The target is the reductase component of p-hydroxyphenylacetate 3-hydroxylase from Actinomycetes, possibly just one domain of it.

Target sequence: MAAPAPLDRDPISPPRFRHALGQFASGVTVVTTTTTAGPVGATVSAFCSLSLDPPLVLACLGRDRSMHRALTSAPGFGVSILASDQGVLARDFARPADRFAGVAHSPGRYGPHLDGAIAHLDCAVHEIRDGGDHVIVLGLVDAVAVHAGEPLLYAQGAFLDLPGPDWERAAASAPQEWLLSAPW

The site spans a helix (L71–S73), strands bearing T34, A124–H126 and L140–D142, and loops bearing T36, D53–P55, A74, P75, R109 and Y110.

The first baseline is a 71-residue minibinder: MKELDGFTEEELKELAKESGLSLKTFKIRVKTFKKRFPKIDPEERKKLFIEIAKNPEKDYLEVIAYVEENR

The two are predicted to dock like this:
């Protein structure tokens, strides 16, 4: 009889992988760009900051998505960081058939900004790297805007809201410098 | 004098200022654009890059169309 391992030793199946990674809460973004056939967009939760100098972010895109194909020709992309009331929009841009028809948006430098989002970034494509069935798109951020509102959260396979009224006090008490190499 | 994808140092400084970017960051954008679109004629690539830098709200559709036509 083998001693119990500290981690689950079953094979890494897609459901087990997603379940484990779903414990890592994130915001939700829509990555956008412009093509000769019109705008395209894709919902992305695999998004994070990367560098302050130069100002870089990254997003992971499925190789089979129209967004990945569009970025091979595009100089840049937009990022809309979604508000708590934009869960329907997040679902719509996660599906291949969704389009911008009926979606309020404004022009951005490289792709549309979705109206109602709490932040927008304009990013030049800095690099596209292989990552298995996804690519890693590095963006050099050349403009940002922040708006009022609460973020849409994603964890454990569900869209969530920030905790109740106490979250602002908790956020103010966390020293940013001990968490990351970047100051947030 | 140092030249970067057909830009003089003086051109780079002026364009970076107009774009609201540090010279260092602006040079990275120029290098990246060349690396991503190496088949565009160098003089045309410089022109297209300037259009993006000067008019960020035009959506750079000319750049996209040119790249797709020259694949």

Structures and binding outcomes here all come from computation, not experiment. Each mutant is compared with the baseline, the best design so far. Substitutions always belong to the binder.

## Mutant 1

K24 forms a salt bridge with target D53, and F37 rests against target S73. What is the expected binding outcome of K24I with F37W?

Prediction: Probably diminished binding, with no reliable bound structure. Isoleucine cannot pair with aspartate and tryptophan may crowd the helix, so either could be responsible.

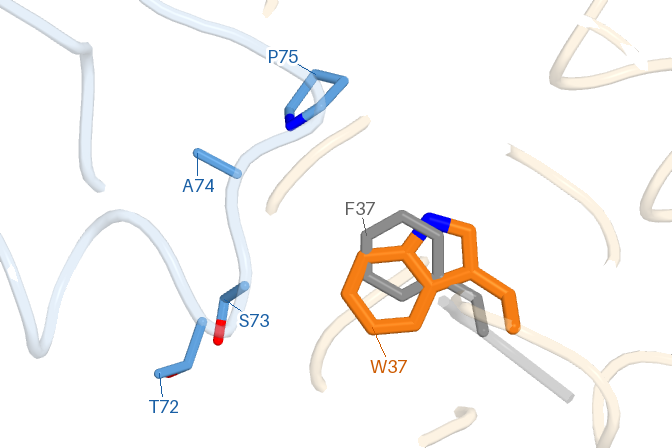
F37W near target S73 and P75, with the old side chain gray, the new one orange and target residues blue. Each close-up shows one of several predicted models, with close polar atoms joined by dashes; the text goes by what most predictions agree on, which may be fewer bonds.

## Mutant 2

R36 hydrogen-bonds to the backbone of target L71 and A74 and touches V125. P56 and Y60 meet target R109, and Y60 also meets P75 and Y110. Could R36F, P56W and Y60V weaken the interaction?

Prediction: Yes, they likely weaken it greatly. Placement is uncertain, but phenylalanine cannot donate arginine's hydrogen bonds, a plausible contributor.

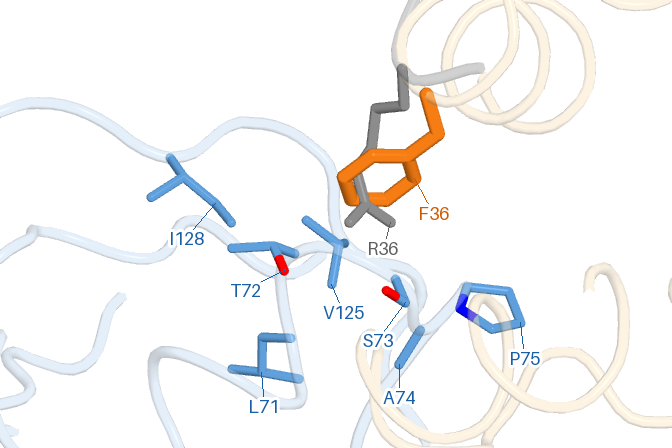
R36F, overlaid on the baseline pose, near target L71, A74 and V125.

## Mutant 3

Y60 and I64 share target P75, and I64 also touches target T34. Do Y60D and I64L improve or worsen binding?

Prediction: They worsen it, and the binding mode is unresolved. A charge beside nonpolar P75 may be costly, as may leucine's different branching.

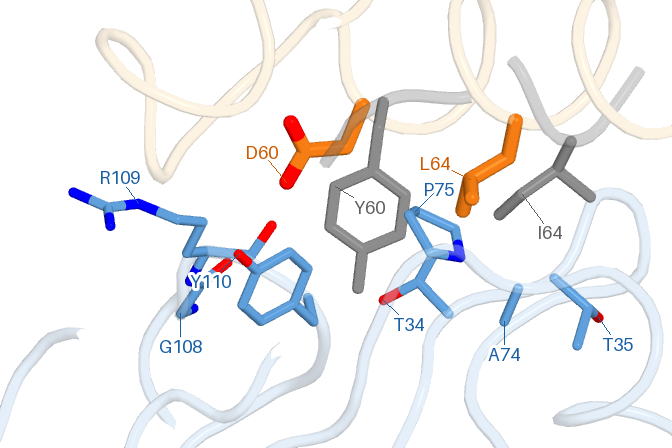
Y60D and I64L near target T34, P75 and Y110.

## Mutant 4

R29 bridges to target D142, hydrogen-bonds to Y110 and touches L140, though it lies near the like-charged R109. T32 touches target H126, and R36 grips the target backbone. What is expected of R29Y, T32Q and R36W?

Prediction: Probably much diminished binding, with no trustworthy pose. Replacing both arginines with aromatics plausibly dismantles the polar anchors of binder helix 2.

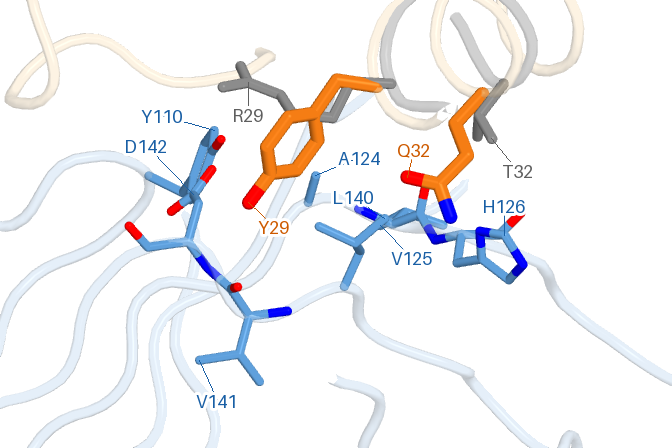
R29Y and T32Q, overlaid on the baseline pose, near target H126 and D142.

## Mutant 5

F37 and V67 both lie against target S73. Could F37Q and V67Y weaken the interaction?

Prediction: Yes, likely by a lot, and docking is uncertain. Making one neighbor polar and the other bulky may spoil the fit around this small serine.

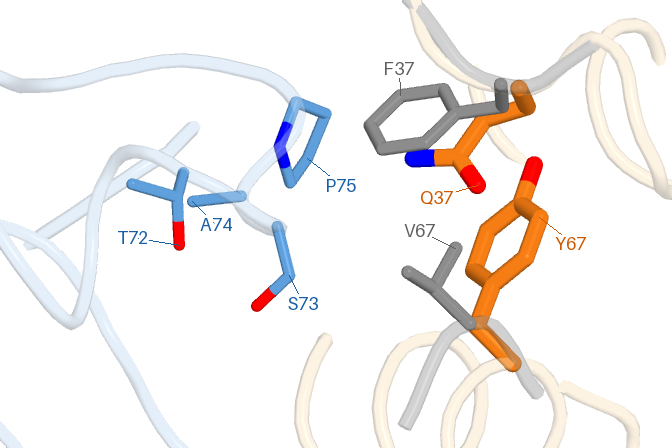
F37Q and V67Y near target S73.

## Mutant 6

R29 pairs with target D142, T32 meets target H126, and L61 meets target T34. Do R29H, T32K and L61T improve or worsen binding?

Prediction: They worsen it sharply, leaving no dependable complex. Histidine, shorter and mostly neutral, probably cannot keep the salt bridge, though the other substitutions may also matter.

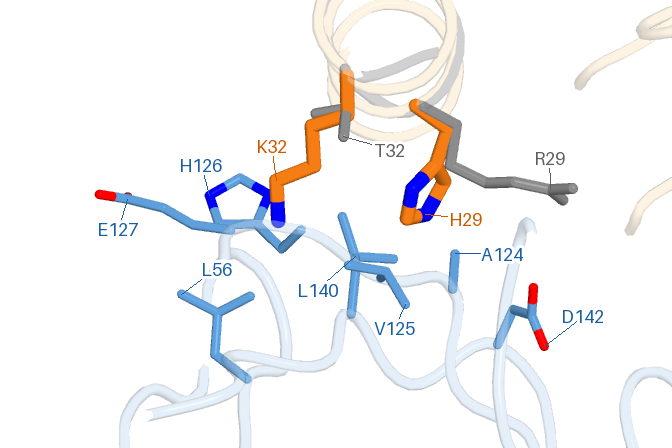
R29H and T32K, overlaid on the baseline pose, near target H126 and D142.

## Mutant 7

K24 pairs with target D53, while E68 hydrogen-bonds to target T36 and touches S73. What is expected of K24N with E68D?

Prediction: Probably diminished binding, with the pose in doubt. Both side chains shorten and may fall short of their partners, and position 24 loses its charge.

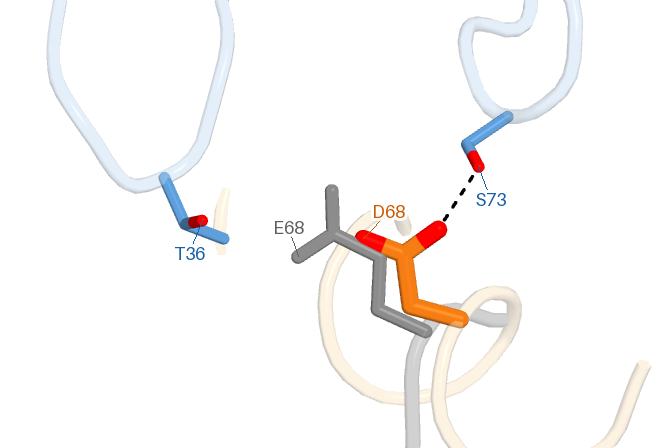
E68D near target T36 and S73.

## Mutant 8

K24 offers its charge to target D53, and R71 hydrogen-bonds to target S73. Could K24R and R71E weaken the interaction?

Prediction: Yes, they likely do, and no clear pose emerges. Position 24 stays positive, so arginine's shape or the charge reversal at 71 might be responsible.

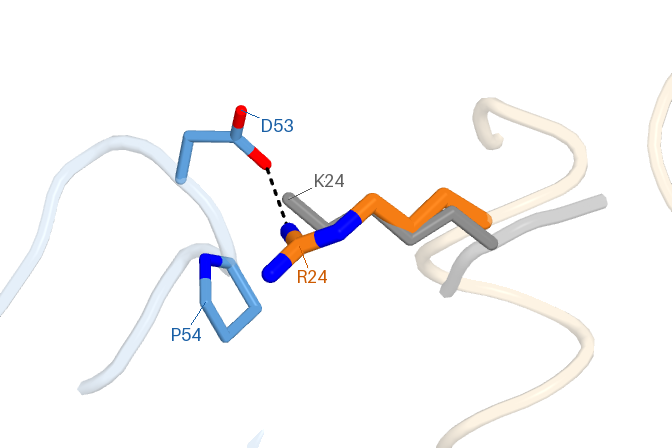
K24R near target D53 and P54.

## Mutant 9

R36 bonds to the backbone of target L71 and A74, and P56 touches target R109. Do R36W and P56Y improve or worsen binding?

Prediction: They worsen it greatly, with no credible docking. A rigid indole is unlikely to reproduce arginine's hydrogen bonds, and losing proline may disturb binder helix 4.

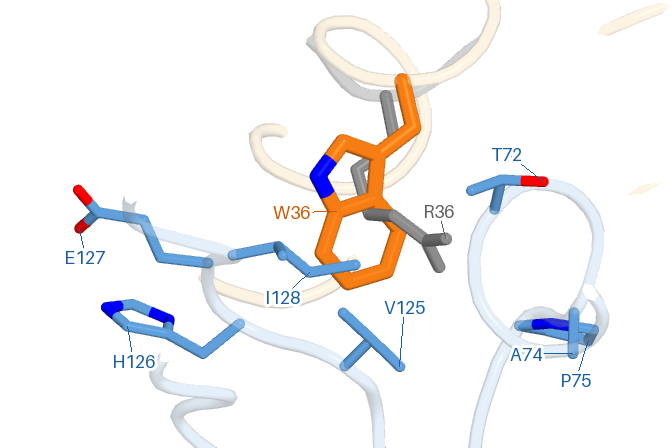
R36W, overlaid on the baseline pose, near target A74 and V125.

## Mutant 10

L21 touches target D142, the salt-bridge partner of binder R29. What is expected of L21I with R29E?

Prediction: Probably far weaker binding, without a settled pose. Glutamate would repel D142, the likelier culprit, although L21I is not tested alone.

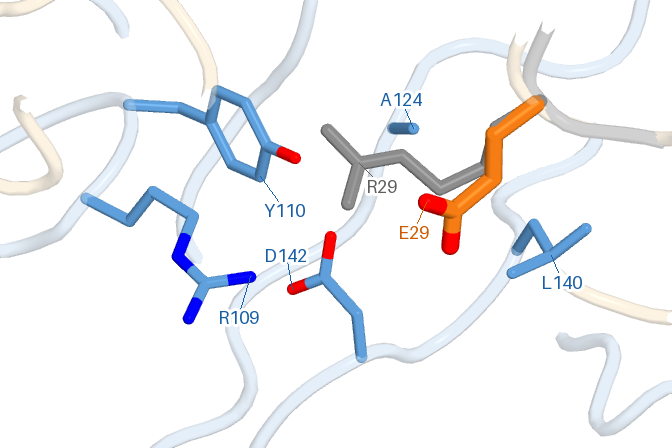
R29E, overlaid on the baseline pose, near target R109, Y110 and D142.

## Mutant 11

R36 holds the target backbone, P56 meets target R109, and D59 has no lasting partner on the target. Could R36I, P56Q and D59Y weaken the interaction?

Prediction: Yes, they likely do, and the arrangement is uncertain. Isoleucine might still suit target V125, but its side chain offers no hydrogen bonds.

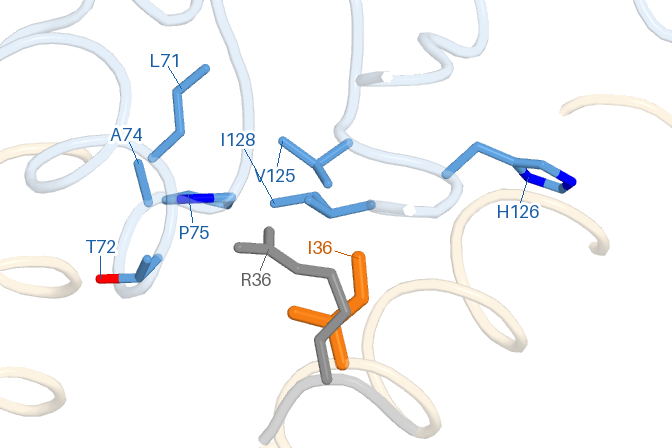
R36I near target L71, A74 and V125.

## Mutant 12

T25 rests on target L140, and R71 hydrogen-bonds to target S73. Do T25H and R71Q improve or worsen binding?

Prediction: They improve it, and both enter the baseline. H25 keeps the L140 contact and hydrogen-bonds to target D142, against which binder R29 now also nestles. Q71 disengages, and binder E68 loses its bond to target T36. Histidine's longer, polar side chain may outweigh those losses, though neither substitution is isolated.

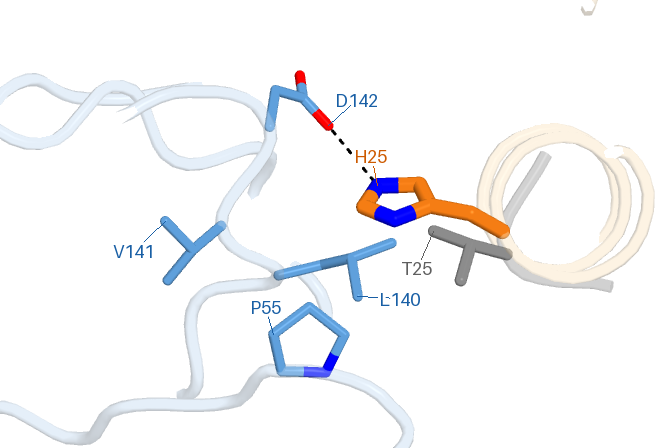
T25H near target L140 and D142.

## Mutant 13

R36 bonds to the target backbone, I64 now only grazes target T34, T36, S73 and P75, and E68 touches target S73. What is expected of R36N, I64M and E68Q?

Prediction: Probably much diminished binding, with no reliable placement. Asparagine can donate hydrogen bonds but may be too short to replace arginine.

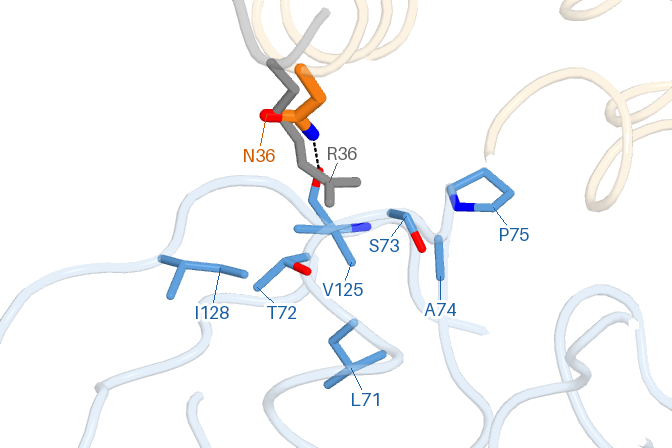
R36N near target L71, A74 and V125.

## Mutant 14

Binder A53 makes no consistent target contact, and A65 brushes target T36. Y60 touches target P75 and Y110 and hydrogen-bonds to the Y110 backbone. Could A53I, Y60T and A65K weaken the interaction?

Prediction: Unlikely; they should strengthen it, and all three are kept. T60 retains P75 and bonds to the backbone of target R109. K65 and binder L61 lean on target T36, while I53 stays unengaged. Binder H25 trades target L140 and D142 for P54 and a hydrogen bond to D53, and binder R29 escapes the nearby charge of R109.

A small, neutral hydrogen-bonding residue may suit position 60, which valine and aspartate are not. Each arrives with other substitutions, however, so credit remains shared.

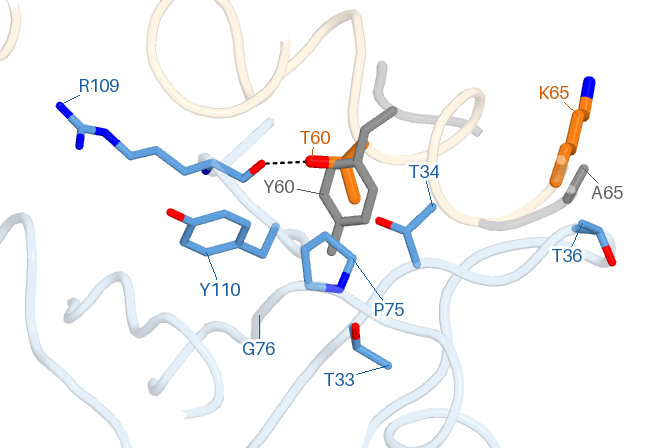
Y60T and A65K near target T36, P75 and R109.

## Mutant 15

I52 touches target P75, while D59 has no persistent target partner. Do I52L and D59G improve or worsen binding?

Prediction: They improve it greatly, and both are kept. L52 reaches target Y110 as well as P75, and G59 stays out of contact. Binder S19 gains a backbone hydrogen bond to target R109, L21 meets target L140, and H25 presses against target D53, while L61 leaves target T34. Leucine may fit the two rings better and glycine may let the helices resettle, but the contacts cannot apportion the gain.

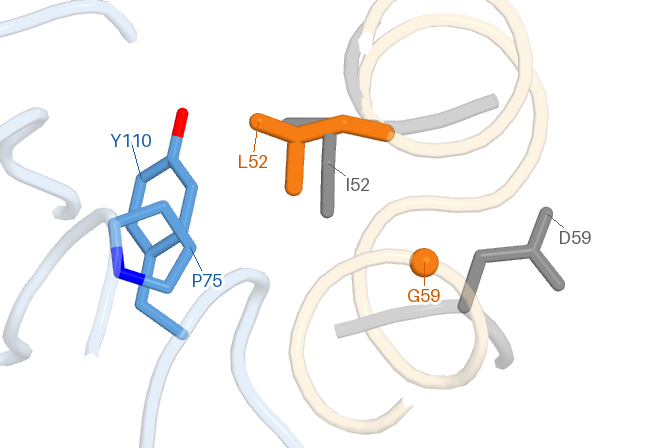
I52L and D59G near target P75 and Y110.

## What the predictions favor

Mutant 15 is the best overall, with a confidently modelled interface and far better predicted binding than the start. It carries T25H, I52L, A53I, D59G, Y60T, A65K and R71Q.

Final sequence: MKELDGFTEEELKELAKESGLSLKHFKIRVKTFKKRFPKIDPEERKKLFIELIKNPEKGTLEVIKYVEENQ

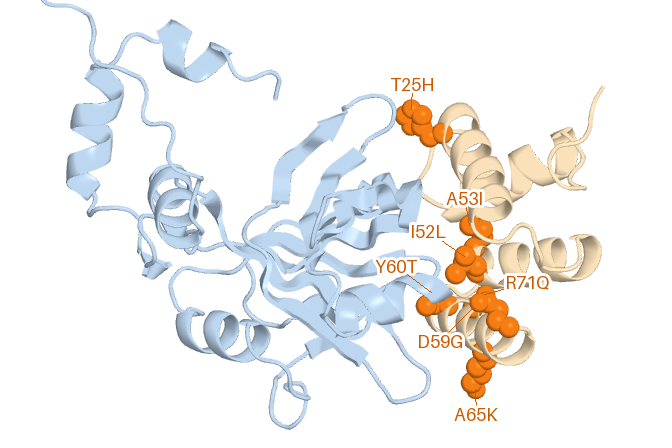
The final complex, with the target pale blue, the binder pale orange and substituted side chains as orange spheres.

On binder helix 2, the predictions favor arginine at 29 for target D142 and Y110, and at 36 for the backbone of target L71 and A74. They favor K24 and H25 facing target D53, I28 against target P54, and T32 hydrogen-bonded to target H126.

Around target S73, P75 and Y110, they favor nonpolar side chains from binder F37, L52, V63, I64 and V67, with a small hydroxyl-bearing residue at 60 to bond with the backbone of target R109.

They disfavor replacing R29, R36 or K24, adding aromatic bulk at 36, 37, 56 or 67, and placing an acid at 29 or 60. Because every mutant combines substitutions, these preferences at single positions remain inferences.